A phenylalanine juts from one helix of the target, with a tyrosine and an isoleucine a turn away. The target is a peptide maturation system acyl carrier-related protein from Clostridium, possibly just one domain of it, and the binder is a helical minibinder of 63 residues.

Target sequence: MITDLTLKDEKLKKIFCDRFKIESKFWNEDNAKAHLLSSTIGLAPRDLIYLLFDVEKEFDIKIEDKYIVSGEFCSFNNIKNIILEQLNTEEN

Starting binder sequence: SMEERTRRIKELLKAALGVIIAELLEKSPKTKEGKEKLKEEVKKLYEESEKDVEDILKDLEKQ

This is the structural model for those sequences.
Amino acid sequence: MITDLTLKDEKLKKIFCDRFKIESKFWNEDNAKAHLLSSTIGLAPRDLIYLLFDVEKEFDIKIEDKYIVSGEFCSFNNIKNIILEQLNTEEN
Amino acid sequence: SMEERTRRIKELLKAALGVIIAELLEKSPKTKEGKEKLKEEVKKLYEESEKDVEDILKDLEKQ
Repeated sequence: MITDLTLKDEKLKKIFCDRFKIESKFWNEDNAKAHLLSSTIGLAPRDLIYLLFDVEKEFDIKIEDKYIVSGEFCSFNNIKNIILEQLNTEEN
Repeated sequence: SMEERTRRIKELLKAALGVIIAELLEKSPKTKEGKEKLKEEVKKLYEESEKDVEDILKDLEKQ
């Protein structure tokens, strides 16, 4: 629950740190809501592709096409929510 | 599969480019020069996208 959410949060932060060298302290409330392509974060479109596969590998999930097509794969918070939804779907 | 991986890469890149292009449309001047510059910028984005697909696929092959 709270501990489980914290573990997933820290795991996602580790991915951003390992791939993009963005430190864990960067992800305050405002930055976690910001679009990854915005100047606040500054990732490029190609960075999102590497991020997608890193997330799938580290969380052992497959992110459904609906999240890709909708553009929801777009911020730290949105991605964390997608991860939670995919994990719940795979449990069922 | 490699074919499904390529399709997913293209879909995510397409969604990301849509966001960038929408922002460019909002910021672009409505003048003749602004519209011509917008067309050039969009063209460059698509050309970079083609290279990104190829580069990413090569990187993933090494993994």

Every structure and every effect on binding here is computed from a predicted interface, and none is measured. Changes always refer to the binder, and each is made to the working design, the best one so far.

Does R8F+I56F hurt or help predicted binding? R8, on the binder's first helix, forms a salt bridge with target E56, lies against K62 and hydrogen-bonds to the backbone of I63. Binder I56, on the second helix, rests on target R46, I49 and Y50.

It hurts badly, and the model cannot place the binder with confidence. Phenylalanine can supply neither arginine's charge nor its hydrogen bond, a plausible cause, though the two changes are not separated here. The starting design stays.

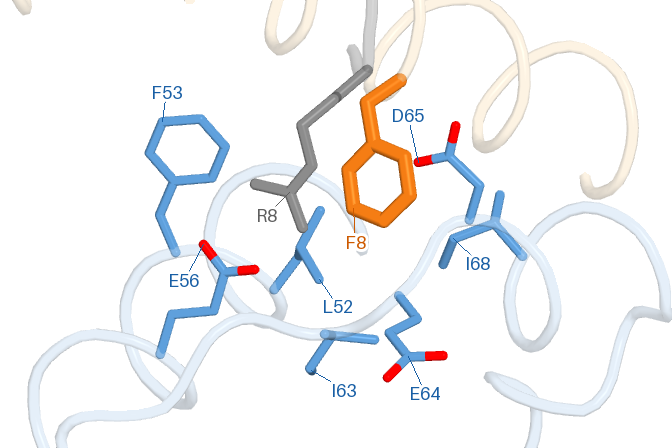
R8F near target E56, K62's neighbour I63 and D65, with the old side chain in gray, the new one in orange and target residues in blue. Only one of the repeated predictions is pictured each time, with dashes for its possible hydrogen bonds; the text counts only contacts that most of the models share.

How does L12V+A16F affect the computed favourability of binding? Binder L12 sits among target L48, I49, L52, I68 and F73, while A16, a turn along, touches P45.

It goes down sharply. V12 reaches only L52 and I68, and F16 spreads across P45, L48, I49 and F73. Binder A15 meets I68, but E4 loses its salt bridge to target K62 and R5 leaves F53. The ring seems a poor substitute for leucine's reach and may shift the helix, though either change could be responsible.

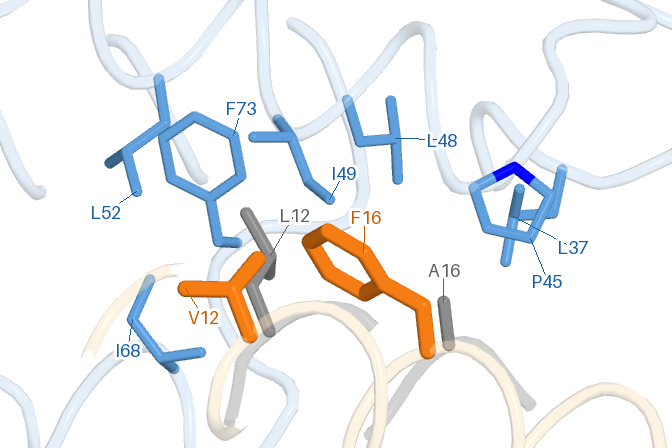
L12V+A16F among target P45, L48, I49, L52, I68 and F73.

What does I56Y alone do to predicted affinity? The isoleucine lies against target R46, I49 and Y50.

It leaves affinity about unchanged, and the change is not kept. Y56 holds I49 and Y50 and trades R46 for F53, while binder D59 and F53's former partner L60 lose packing contacts. Gains and losses appear to cancel. Since an aromatic ring fits here, R8F becomes the likelier culprit in the earlier pair.

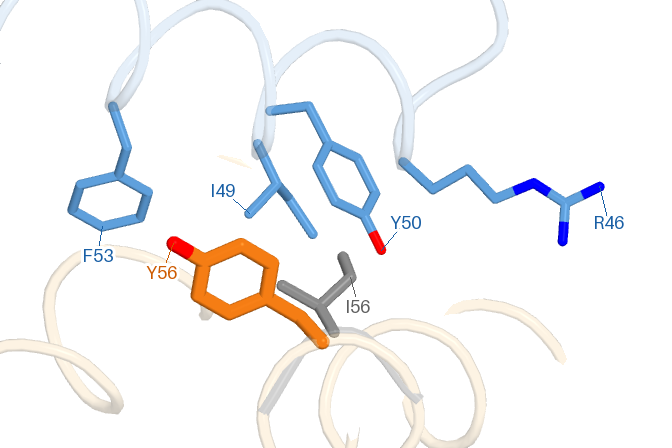
I56Y beside target R46, I49, Y50 and F53.

Would L12Q make the binder worse or better in the model? This is the leucine surrounded by target L48, I49, L52, I68 and F73.

Worse. Q12 keeps L48, I49 and I68 but lets go of L52 and F73. Glutamine is comparable in size, so the likely cost is putting a polar amide among greasy side chains that offer it no hydrogen bonds.

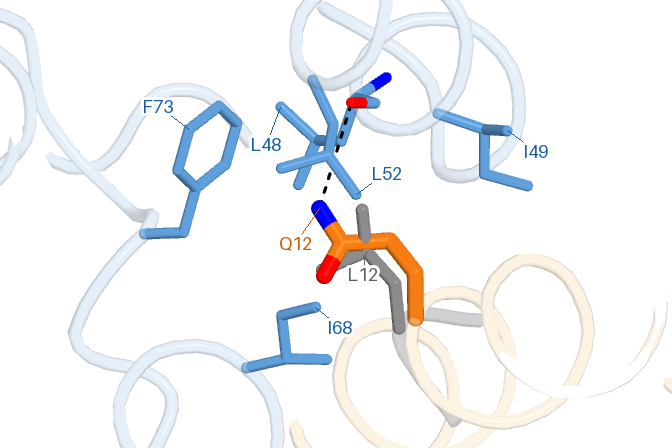
L12Q among target L48, I49, L52, I68 and F73.

Does E11L+A15V favour or disfavour predicted binding? Both sit on the first helix, where E11 only grazes target I68 and V69, and A15 grazes I68.

It favours binding, and this becomes the working design. L11 settles against target D65, I68 and V69, while V15 brushes I68, V69 and G71. Binder E4 loses its salt bridge to K62. The pair probably helps by covering a nonpolar patch, and removing a glutamate near acidic D65 may contribute too.

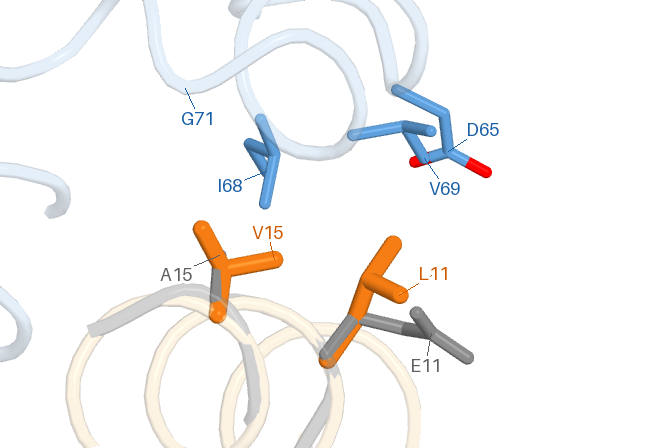
E11L+A15V beside target D65, I68, V69 and G71.

Is L17V+L60F expected to hurt or help? Binder L17 makes only glancing contact with target P45, and L60, late in the second helix, leans on F53.

It helps, and both changes are carried forward. V17 now sits against P45 and F60 stays with F53, although binder L11 slips off D65. Ring against ring could improve the fit at F53, but the closer contact at P45 could matter as well.

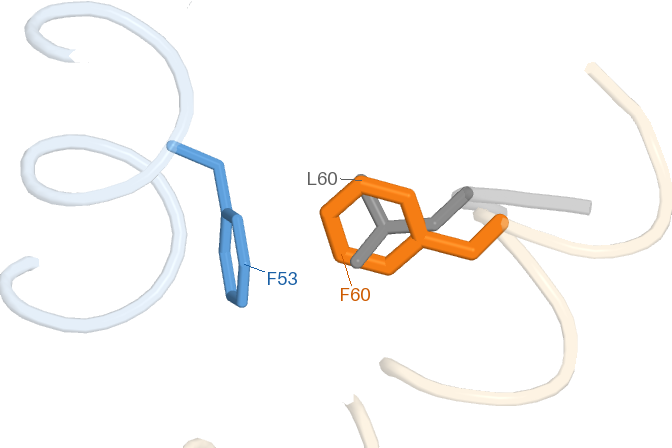
L60F next to target F53.

How does the modelled favourability of binding respond to E61D? Binder E61, near the end of the second helix, has no lasting contact with the target.

It is essentially unaffected. D61 makes no lasting contact either, and shortening an acidic side chain away from the interface presumably alters little that the target meets. The working design keeps E61.

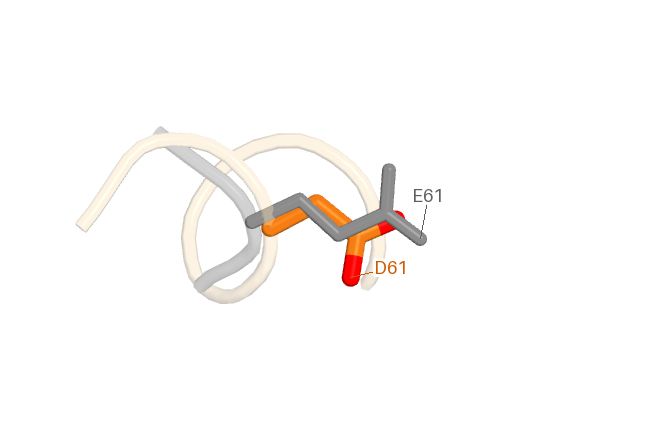
E61D, with no target residue close enough to be drawn.

What happens to predicted affinity with L11Y+I20L? Binder L11 covers target I68 and V69, and I20 touches P45.

Affinity falls. Y11 retains only V69, while L20 touches L37 as well as P45. New salt bridges, from binder E4 to target K62 and from R8 to D65, do not make up the difference. Uncovering I68 may be the cost, but neither change is tested alone.

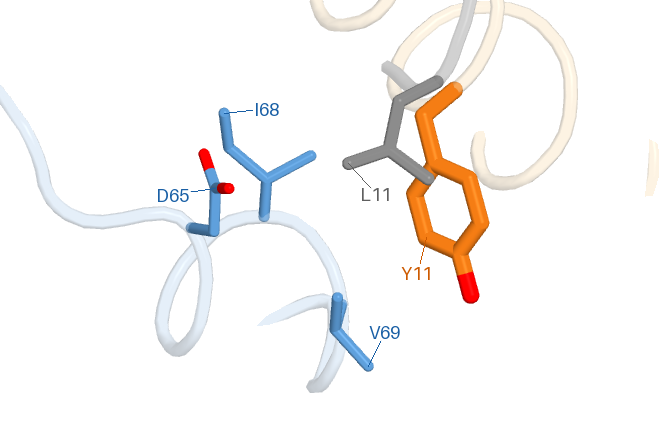
L11Y beside target D65, I68 and V69.

Would R8N+L13S make a worse or a better binder, as modelled? R8 pairs with target E56, bonds to the I63 backbone and lies along the like-charged K62. Binder L13 rests on P45 and I49.

Much worse. N8 gives up all of arginine's partners and touches I68 instead, and S13 scarcely reaches I49. Binder L11 also loses I68, and V17 loses P45. Asparagine seems too short and serine too small and polar to do the old jobs, though their shares of the loss are unknown.

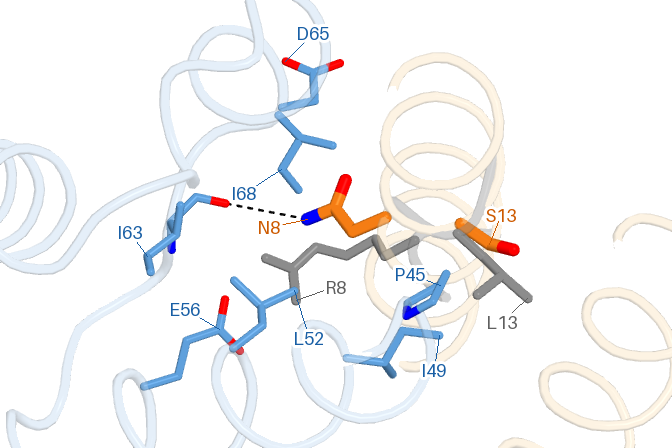
R8N+L13S near target P45, I49, E56, I63 and I68.

Does the prediction favour S49A or disfavour it? Binder S49 lies in the second helix, without a persistent target partner.

Neither, it seems. A49 also stays clear of the target. Alanine generally suits helices better than serine, but no benefit shows here, and the change is dropped.

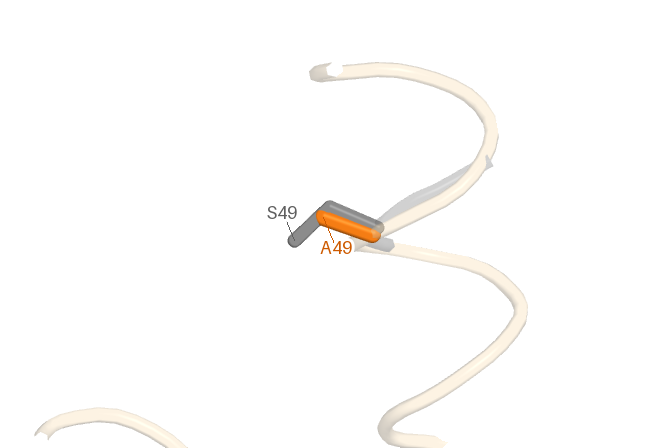
S49A, with no target residue within drawing range.

Does R5L hurt or help computed binding? Binder R5, early in the first helix, lies against target F53.

Neither. L5 touches the same ring, and binder L11 regains D65. An arginine's hydrocarbon stem and a leucine can apparently cover F53 about equally well, so the charge looks dispensable. R5 stays.

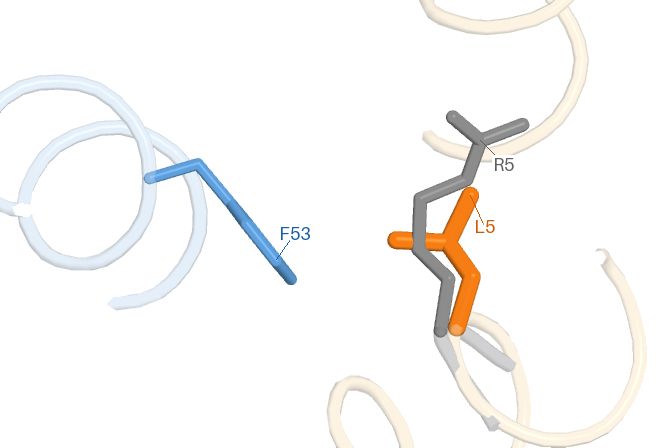
R5L against target F53.

How is the predicted favourability of binding affected by D52W? Binder D52, on the second helix, lies against target R46, with which it forms a salt bridge in the starting design.

It goes down. W52 touches P45 as well as R46, and binder L11 picks up D65, yet the added contact does not pay. The inference is that R46 prefers a small acidic neighbour to a bulky neutral ring.

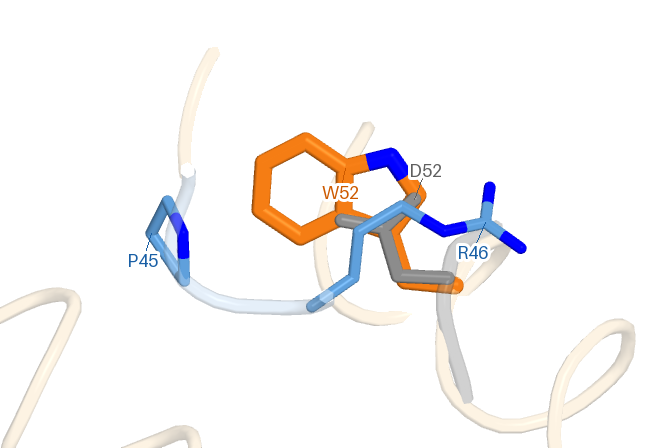
D52W beside target P45 and R46.

What does I9F do to expected affinity? Binder I9, on the first helix, spans target I49 and F53.

It lowers affinity greatly. F9 keeps I49 but loses F53. Nearby, binder R8 moves away from K62 and pairs with D65, and F60 reaches Y50. These shifts suggest that the ring does not fit the space isoleucine fills and disturbs the packing around it.

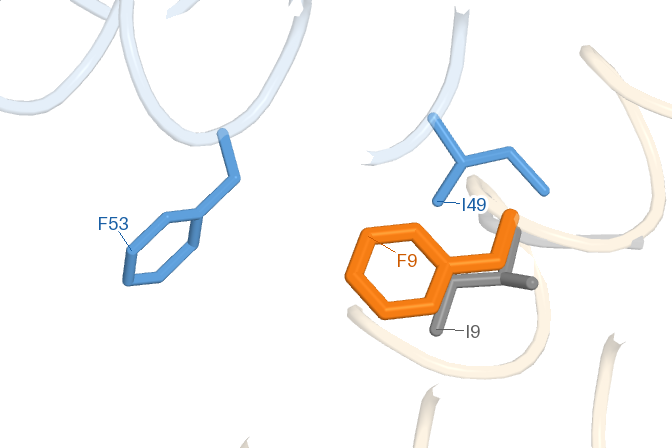
I9F beside target I49 and F53.

Would D52F+D55N make the modelled binder worse or better? Binder D52 lies against target R46, and D55, a turn later, just skims Y50.

Far worse. F52 extends across R46, I49 and Y50, N55 has no stable partner, and binder I56 loses R46, although L11 regains D65. As with tryptophan, a ring at 52 removes negative charge beside R46, and it may also crowd I56. D55N removes another acid and could share the blame.

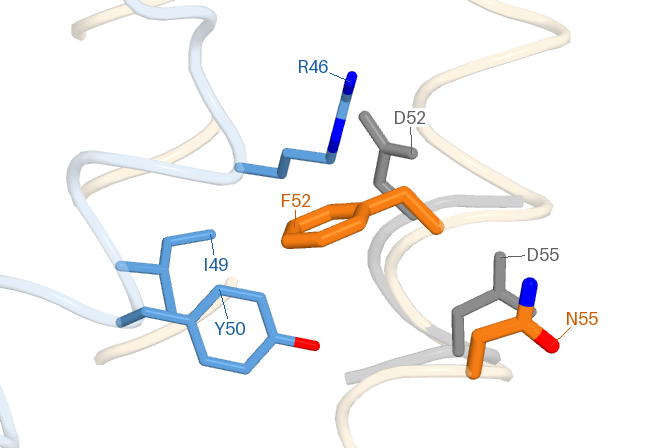
D52F+D55N near target R46, I49 and Y50.

Does L13M favour or disfavour binding in the prediction? Binder L13 sits against target P45 and I49.

It favours binding, and M13 joins the working design. Methionine keeps both partners and adds R46. Binder E4 recovers its salt bridge with K62, while L12 loses F73. The longer, flexible side chain probably follows this surface better, reaching R46's stem while staying nonpolar.

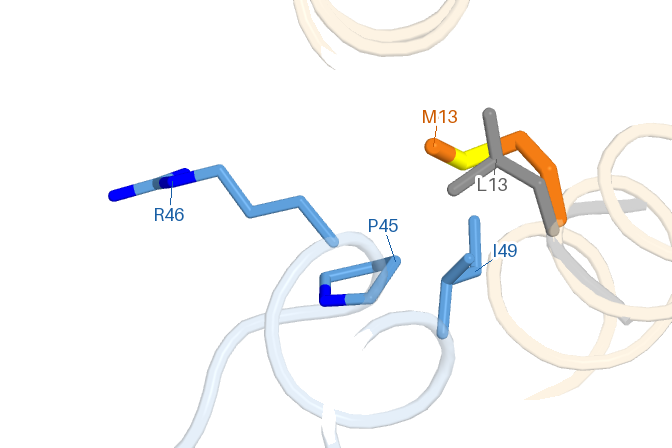
L13M against target P45, R46 and I49.

Is L12K predicted to hurt or help? In the working design, binder L12 nestles among target L48, I49, L52 and I68.

It hurts severely, leaving no reliable bound arrangement from which to read contacts. Burying a charge in this hydrophobic pocket is the likely problem, in keeping with the milder loss from neutral glutamine. L12 stays.

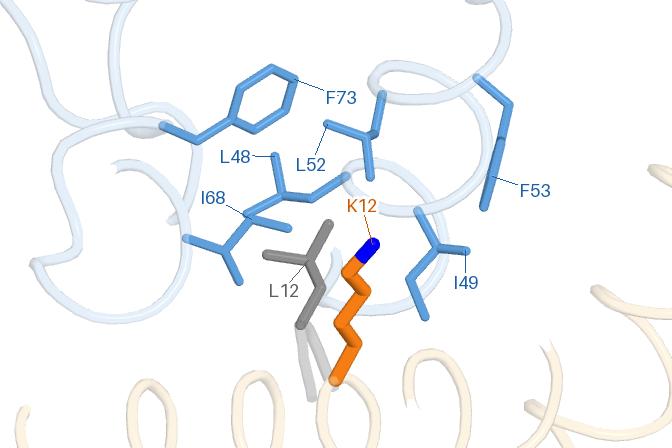
L12K laid onto the earlier design's pose, among target L48, I49, L52, I68 and F73.

How does K37R+K58E affect the computed favourability of binding? Both lysines belong to the binder's second helix, and neither is in regular touch with the target.

It is about the same, and the pair is not kept. R37 and E58 also stay off the interface, which probably explains why even a charge reversal matters little. The salt bridge from binder E4 to target K62 disappears again without evident cost.

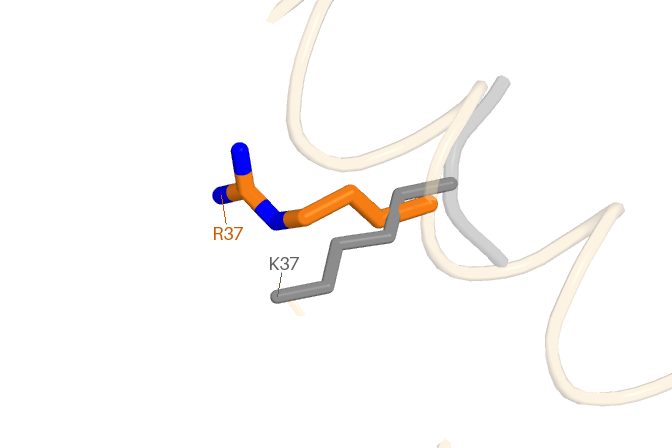
K37R, with no target residue near enough to appear.

The best design overall carries E11L+L13M+A15V+L17V+L60F. Its interface is modelled with confidence, and it is predicted to bind far better than the starting design.

Its sequence is: SMEERTRRIKLLMKVAVGVIIAELLEKSPKTKEGKEKLKEEVKKLYEESEKDVEDILKDFEKQ

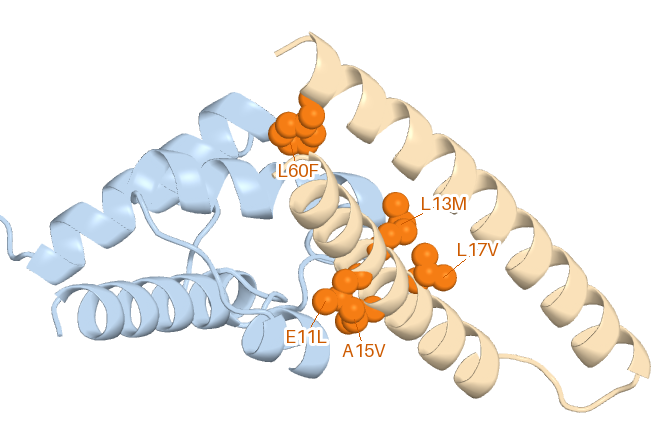
The whole final complex, with the target pale blue, the binder pale orange and side chains that differ from the start as orange spheres.

The predictions favour a nonpolar stripe along the binder's first helix. Leucine at 12 fills the pocket formed by target L48, I49, L52 and I68, isoleucine at 9 spans I49 and F53, and methionine at 13 covers P45, R46 and I49. Leucine at 11 with valine at 15 extends the stripe over I68 and V69. Valine at 17 and phenylalanine at 60, the latter facing F53, are likewise favoured as a pair.

Around that stripe, the predictions favour matching the target's charges, with arginine at binder position 8 for target E56 and the I63 backbone, and aspartate at 52 for R46. The evidence for arginine comes only from paired changes. Position 5 accepts leucine, 56 accepts tyrosine, and the changes tried away from the interface make little difference. What to avoid is a polar or charged side chain at 12 and a bulky ring at 9 or 52, even when that ring touches more of the target.